Changing a minibinder against 6-pyruvoyl tetrahydrobiopterin synthase

Target, 6-pyruvoyl tetrahydrobiopterin synthase: MSSTNPQPIVYLTRCESFSASHRLHSRFSFSSKLTDQQNREIFGKCNNVNGHGHNYKIKVTVRKSVDPVTGMAMNLNDLKLHLQKVTEELDHKNLDKDVGFFQTHTSTAENIAYYVWSKLQATCEYLYEVKIKETENNYVIYRGERG

Starting binder: QEFTVSESEYDFMTIEELQKAIRGVREAIAELTADVRNGSSREEAREYADERYRFRVSLAVLLRVLRRKLAAQ

Predicted starting complex, target first:
Amino acid sequence: MSSTNPQPIVYLTRCESFSASHRLHSRFSFSSKLTDQQNREIFGKCNNVNGHGHNYKIKVTVRKSVDPVTGMAMNLNDLKLHLQKVTEELDHKNLDKDVGFFQTHTSTAENIAYYVWSKLQATCEYLYEVKIKETENNYVIYRGERG
Amino acid sequence: QEFTVSESEYDFMTIEELQKAIRGVREAIAELTADVRNGSSREEAREYADERYRFRVSLAVLLRVLRRKLAAQ
């Protein structure tokens, strides 16, 4: 019989942080190749040869209905473990030198959000949103949408 | 110290995206090989060679992921 008592839908969020350095550069990007001058003009301070660091904060949100038997939407320990595996890949790294994905993609907050999303999507069925805080004033949100 | 790349960094990419990345990495290795030969200082040549090594590691992993996906078609 169809349900006449739909269960609440909740948004569960897990927060993690990591620290990494990066240099914004598109010399070897397979999407475009920019000259050294163009990289300096487009990326500015983020194109410094020695790179610079950020303390990134990640908020990952799943959207799921509550199970009426258990009272839970999902096991938050599983979300924690999956997210921590991704942050461990990035933490204390120079993204462009130490992380293979960022050898072919610029290490922008947008691409970090995309990377985190893509890694989690394999193990997190109800993934709703990845939010990356790069600086006090800069946030990026990715919800799996393509233009 | 040791540079490693996991297949999981590339598992979510499509065959087309992997092929494009592989082409780009091969181009990067070729450019860096020329840079090592033509480097203006020992330090610059060493940096180019280290970057080339890292691309070679990534290329090996990209190829493994691509082969696995092609076998699954």
């Amino acid at each position: 019989m169809s349900s006449t008592n739909p269960q609440p839908i909740v948004y569960l969020t897990r927060c993690e942080s990591f620290s990494a350095s990066h240099r914004l550069h598109s010399r070897f990007s397979f999407s475009s190749k920019l000259t050294d001058q163009q990289n300096r003009e487009i990326f500015g301070k983020c194109n410094n040869v020695n790179g610079h660091g950020h303390n990134y904060k990640i908020k990952v949100t799943v959207r799921k209905s509550v199970d009426p038997v258990t009272g839970m939407a999902m096991n938050l320990n599983d979300l924690k473990l999956h997210l921590q595996k991704v942050t461990e890949e990035l933490d204390h790294k120079n993204l462009d030198k130490d992380v293979g994905f960022f050898q072919t993609h610029t290490s922008t907050a947008e691409n970090i959000a995309y990377y985190v999303w893509s890694k989690l999507q394999a193990t997190c069925e109800y993934l709703y949103e990845v939010k990356i805080k790069e600086t006090e004033n800069n946030y990026v949100i990715y919800r799996g949408e393509r233009g | 110290q040791e540079f490693t790349v996991s297949e999981s960094e590339y598992d979510f990419m499509t065959i087309e995206e992997l092929q494009k990345a592989i082409r780009g990495v091969r181009e990067a290795i070729a450019e860096l090989t020329a840079d090592v030969r033509n480097g203006s200082s020992r330090e610059e040549a060493r940096e180019y060679a280290d970057e080339r090594y890292r691309f070679r590691v990534s290329l090996a992993v990209l190829l493994r992921v691509l082969r696995r996906k092609l076998a699954a078609q």

All structures and binding effects described here were predicted, and none were measured.

The first step changed the binder by L32F and R54E. Leu32, in helix 1, had grazed target Arg27, while Arg54, in helix 2, had packed against target Lys97, hydrogen-bonded to its backbone and formed a salt bridge with Asp98. Predicted engagement fell far below that of the running best, the starting design. No reliable complex emerged. Glu54 may have repelled target Asp98, though neither change was tested alone.

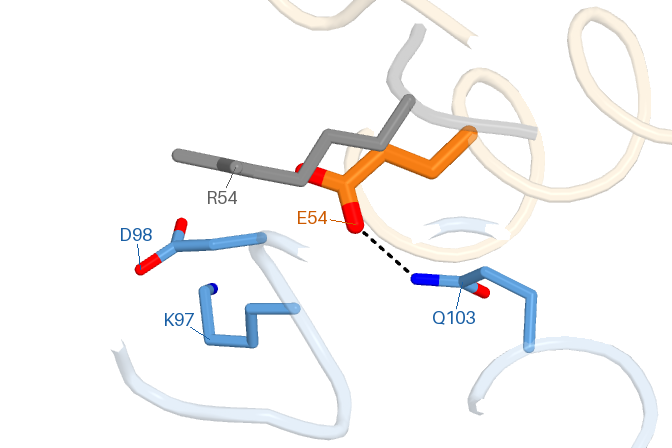
R54E near target Lys97, Asp98 and Gln103, with the old side chain gray, the new one orange and target residues blue. Here and below, any dashes link polar atoms that lie close in one sampled model; the text goes by what most predictions agree on, which may be fewer bonds.

Next came E9W and K20F. The binder's loop residue Glu9 had hydrogen-bonded to the target backbone at Gly100 and Phe101 and rested on Tyr115, near the like-charged Glu89. Lys20, in helix 1, had touched target Phe30. This binder was predicted to stick far worse than the running best and had no dependable pose. Tryptophan probably could not replace glutamate as a hydrogen-bond acceptor, although K20F may have contributed.

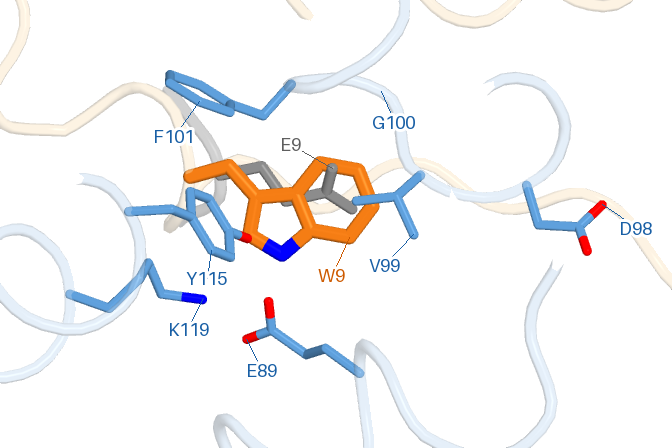
E9W overlaid on the earlier pose, near target Gly100, Phe101 and Tyr115.

E17I and K20M both altered helix 1, where Glu17 had brushed target Arg146 and Lys20 had leaned on target Phe30. In the model, this form performed far worse than the running best. Its placement was uncertain, leaving no contacts to explain the loss.

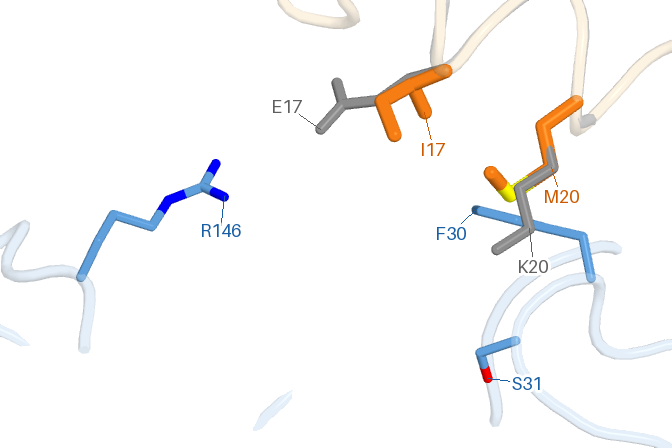
K20M and E17I overlaid on the earlier pose, near target Phe30, Ser31 and Arg146.

E9I alone replaced the glutamate bonded to the target backbone at Gly100 and Phe101. The variant showed a large loss in predicted affinity, with no convincing complex. Those hydrogen bonds, which an isoleucine side chain cannot make, apparently outweighed any repulsion from target Glu89.

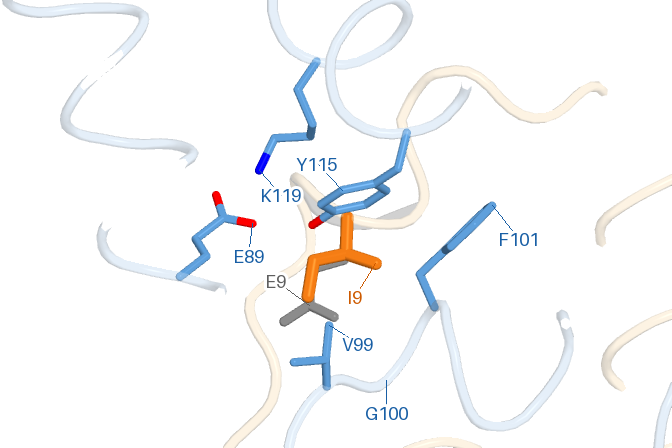
E9I overlaid on the earlier pose, near target Glu89, Gly100 and Phe101.

E44A changed a helix 2 residue that had no lasting contact with the target. Predicted engagement improved, and the variant became the running best. Ala44 made no steady contact either, but binder Leu32 and Phe55 now packed against target Arg27, and binder Glu51 formed a salt bridge with it. Alanine favors helices, so it may have helped indirectly by steadying the fold.

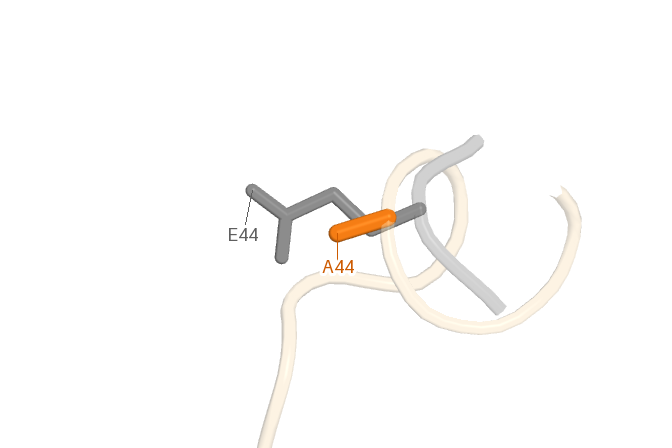
E44A, with no target residue near enough to draw.

L32E and R54E followed. Binder Leu32 had rested on target Arg27, and binder Arg54 on target Lys97, with a hydrogen bond to its backbone. The binder bearing both changes was expected to stick far worse than the running best, and it could not be placed reliably. Both variants containing R54E had now fared badly, casting suspicion on that charge reversal without isolating it.

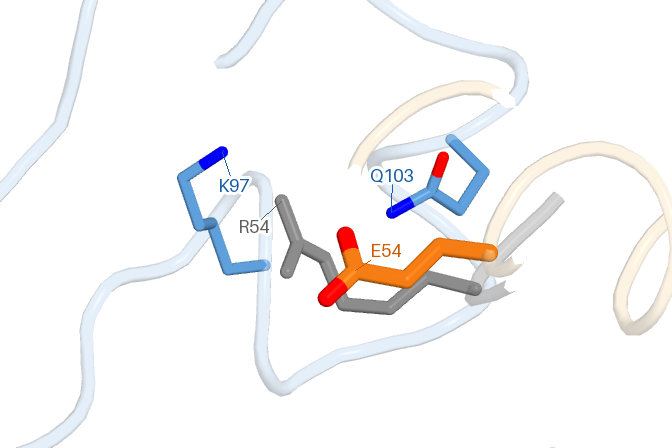
R54E near target Lys97 and Gln103.

S58V replaced a helix 2 serine that had lain against target Gln103. This form performed far worse in the prediction than the running best and had no clear pose. Valine adds branching and removes a hydroxyl, which perhaps fitted poorly among the neighboring side chains of this design.

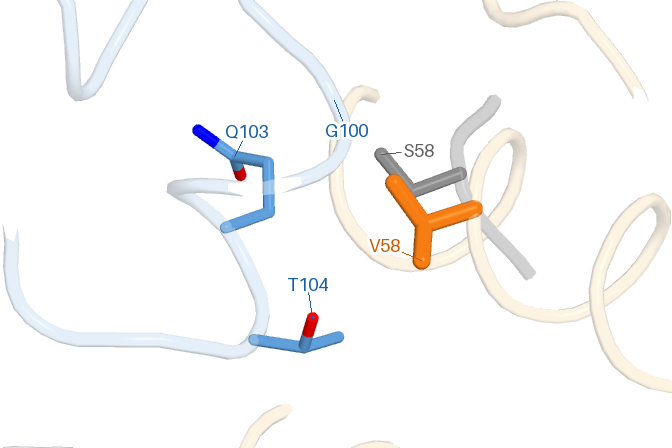
S58V near target Gly100, Gln103 and Thr104.

F55W enlarged a helix 2 ring that had contacted target Arg27, Phe28 and Gln103. The result was a loss in computed affinity. Trp55 kept the latter two contacts, but it, Leu32 and Glu51 all lost their hold on target Arg27, and binder Arg54 lost its bond to the target Lys97 backbone. The larger ring seemingly disturbed its neighbors.

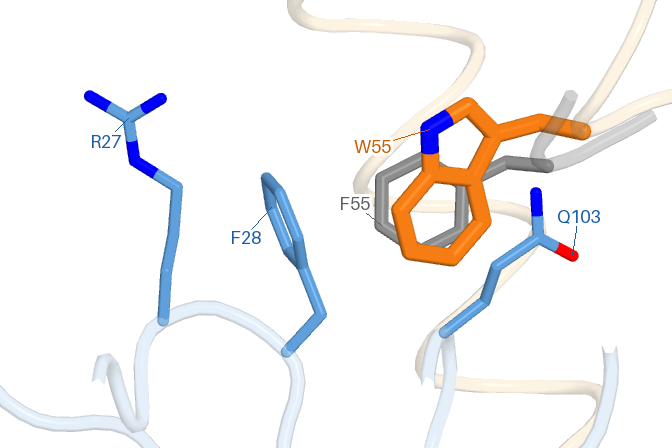
F55W near target Arg27, Phe28 and Gln103.

The next step paired D35Y with S58I. Asp35, in helix 1, had lightly touched target Arg27, and Ser58 had sat against target Gln103. Modelled engagement was sharply reduced relative to the running best, without a trustworthy complex. Removing a negative charge near the arginine or adding bulk at position 58 could have been responsible.

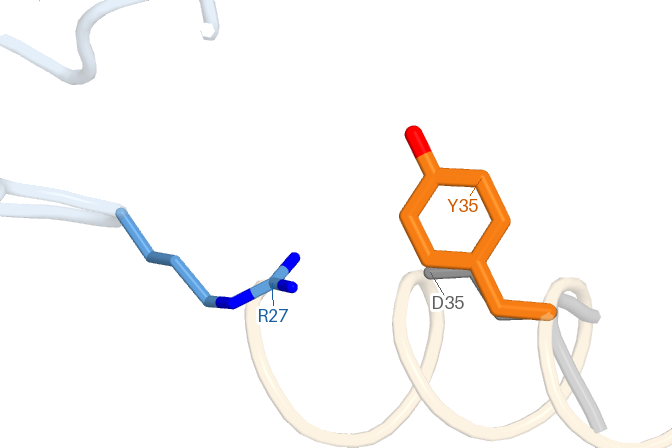
D35Y overlaid on the earlier pose, near target Arg27.

S8V came with A28Q. Ser8, in the binder's loop, had hydrogen-bonded to target Lys119, and Ala28, in helix 1, had skimmed target Arg27. This binder was predicted to stick worse than the running best. Val8 only grazed the target, while Gln28 packed against target Phe28. Binder Thr4 gained contacts, including backbone bonds to target Asp98 and Gly100, but binder Glu9 lost its bonds and Tyr10 its packing. The loop's new contacts evidently did not repay those it gave up.

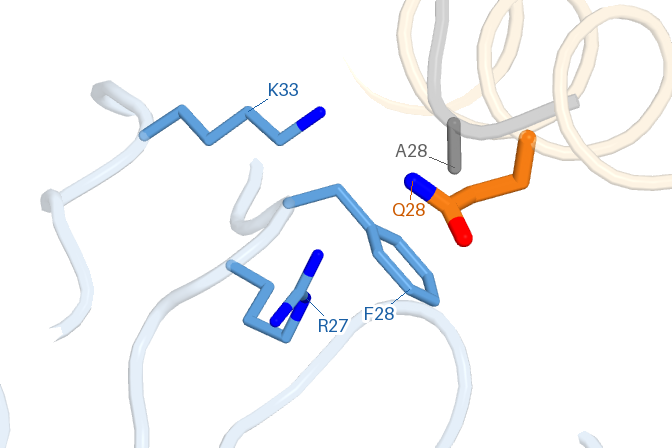
A28Q near target Arg27, Phe28 and Lys33.

F12K and E17L were tried together. The binder's loop residue Phe12 had nestled among target Phe101, Tyr114, Tyr115, Ser118 and Lys119, and binder Glu17 had formed a salt bridge with target Arg146. The computed performance was far below the running best, with no credible pose. Lysine probably suited that aromatic patch poorly, though leucine also could not keep the salt bridge.

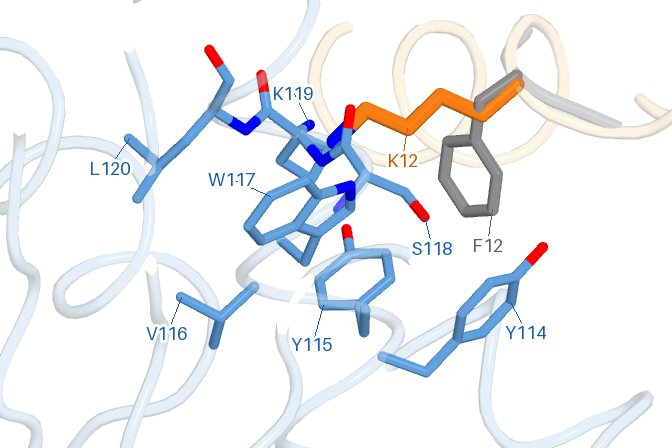
F12K overlaid on the earlier pose, near target Tyr114, Tyr115, Ser118 and Lys119.

Y10F removed the hydroxyl from a loop tyrosine that had touched target Gly100 and hydrogen-bonded to its backbone. The variant gained predicted affinity, so Y10F joined E44A in the running best. Phe10 packed against both target Gly100 and Phe101, suggesting that nonpolar contact was worth more here than the hydrogen bond.

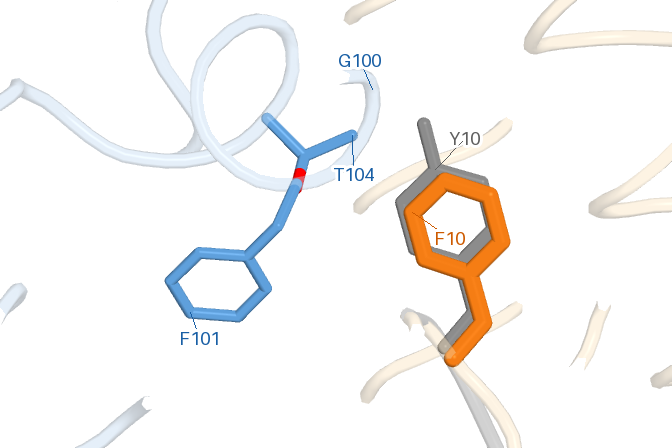
Y10F near target Gly100, Phe101 and Thr104.

F55K and S58V then altered helix 2, where Phe55 had contacted target Phe28 and Gln103, and Ser58 had hydrogen-bonded to that glutamine. Predicted engagement improved on the running best, and both changes were kept. Lys55 hydrogen-bonded to the backbones of target Phe28 and Gln103 and to the Gln103 side chain, while Val58 packed against target Gly100 and Gln103. Binder Phe3 and Ser8 gained contacts, although Arg54 lost its hydrogen bond and salt bridge. Since S58V alone had fared badly, valine's value probably depended on Lys55, Phe10 or both.

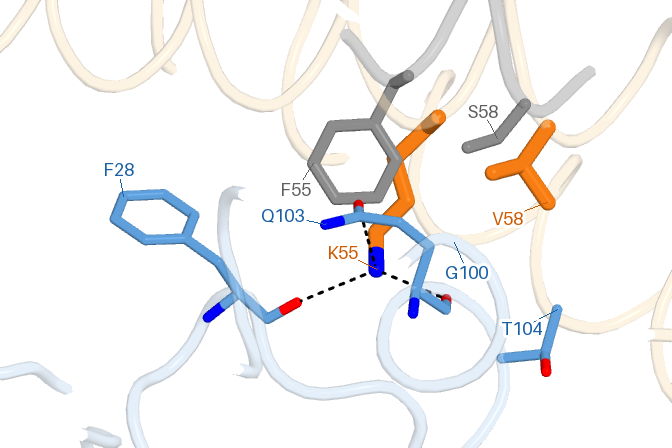
F55K and S58V near target Phe28, Gly100, Gln103 and Thr104.

L62E replaced a helix 2 leucine that had only just reached target Thr104. The binder bearing it was expected to stick worse than the running best. Glu62 hydrogen-bonded to Thr104, and binder Val25 took over from Ala21 in packing against that threonine. The helices may have shifted, or the new bond may not have offset the cost of partly burying a charge.

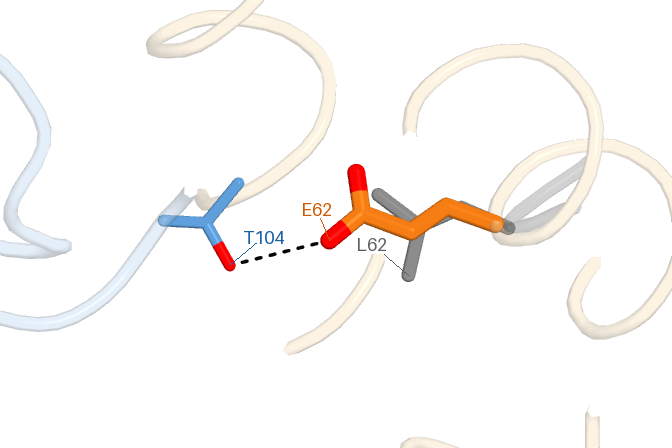
L62E near target Thr104.

N38S changed a helix 1 residue with no persistent target contact. This form was predicted to perform about on a par with the running best and was not kept. Ser38 also stayed off the interface, which likely explained the tolerance, although binder Lys55 lost its packing against target Gln103.

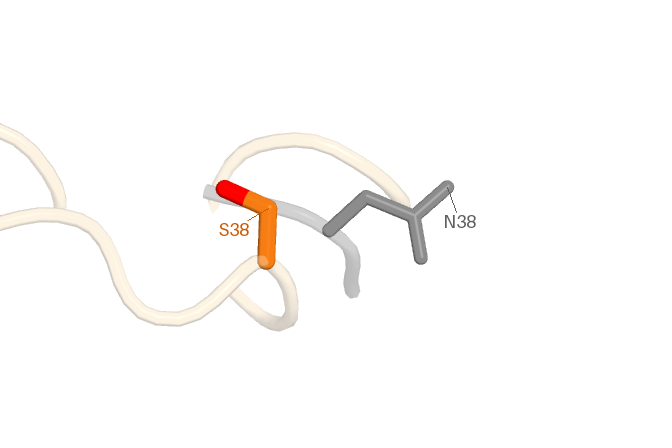
N38S, with no target residue near enough to draw.

E9D shortened the loop glutamate bonded to the target backbone at Gly100 and Phe101. The variant suffered a large loss in computed affinity. Asp9 lacked those bonds and instead formed a salt bridge with target Lys119, close to the negative Glu89. Binder Ser8 lost its bonds to that lysine, and Val58 its contact with target Gly100. Keeping the charge was apparently insufficient without glutamate's reach.

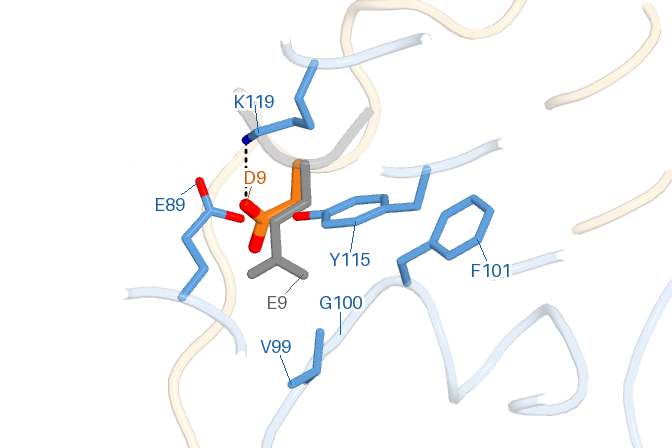
E9D near target Glu89, Gly100, Phe101 and Lys119.

M13S was combined with K55H. The binder's loop residue Met13 had rested on target His105, and Lys55 had hydrogen-bonded to target Phe28 and Gln103. Modelled engagement dropped far below the running best, and the pose was unresolved. Histidine probably could not reproduce lysine's bonds, and serine offered less packing surface, but their effects could not be separated.

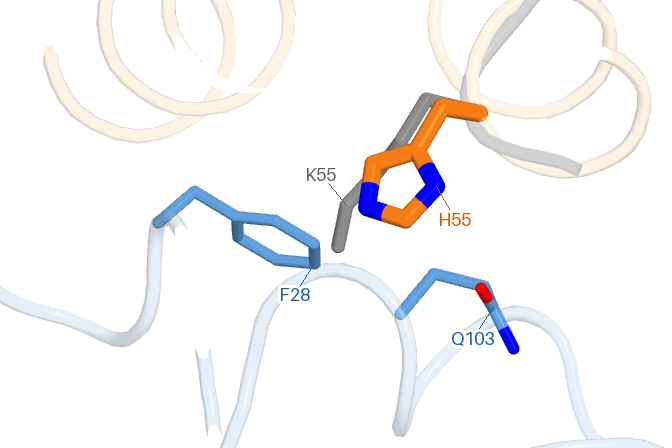
K55H near target Phe28 and Gln103.

S8A and F12H changed the loop, where Ser8 had bonded to target Lys119 and Phe12 had occupied the patch around target Phe101, Tyr114 and Tyr115. This binder was predicted to stick far worse than the running best, with no reliable placement. The missing hydroxyl, the smaller and more polar ring, or both may have loosened the loop's grip.

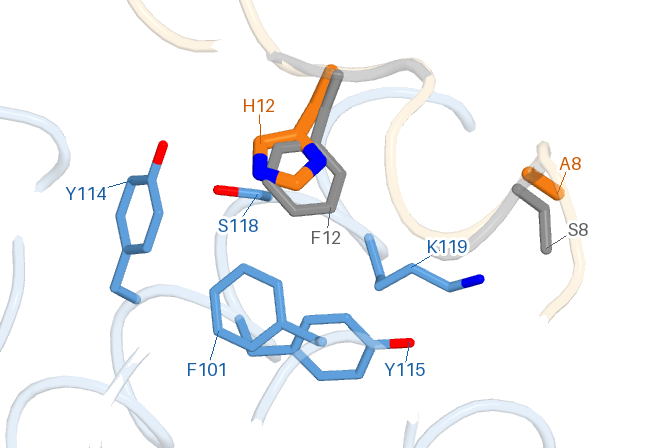
F12H and S8A overlaid on the earlier pose, near target Phe101, Tyr114, Tyr115 and Lys119.

The best design overall carried E44A, Y10F, F55K and S58V. It was predicted to bind far better than the starting design, with a confidently modelled interface.

Final binder: QEFTVSESEFDFMTIEELQKAIRGVREAIAELTADVRNGSSREAAREYADERYRKRVVLAVLLRVLRRKLAAQ

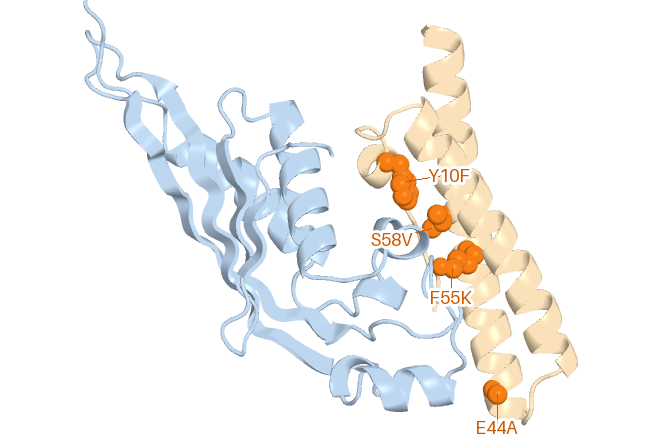
The whole final complex, with the target pale blue, the binder pale orange and the changed side chains as orange spheres.

The predictions favored a binder whose loop gripped the target around Gly100, Phe101 and Lys119. The clearest requirement was glutamate at binder position 9, apparently long enough to accept hydrogen bonds from the target backbone. Phenylalanine was preferred over tyrosine at position 10. Phe12 on the target's aromatic patch, Ser8 bonded to target Lys119 and Met13 against target His105 also appeared worth keeping, though each was changed only in pairs.

On the binder's helices, the predictions favored Lys55 and Val58 together, a long hydrogen-bond donor and a small nonpolar side chain around target Gln103, with Ala44 away from the interface. Binder Arg54 packed against target Lys97 and Gln103, while the acidic Glu17, Glu27 and Asp35 paired with target Arg146, Lys33 and Arg27, respectively. The predictions disfavored a shorter or nonpolar side chain at binder position 9, tryptophan at 55, glutamate at 62 and Val58 without its accompanying changes, as well as the pairs that put glutamate at 54, put a polar residue at 12 or replaced Lys20.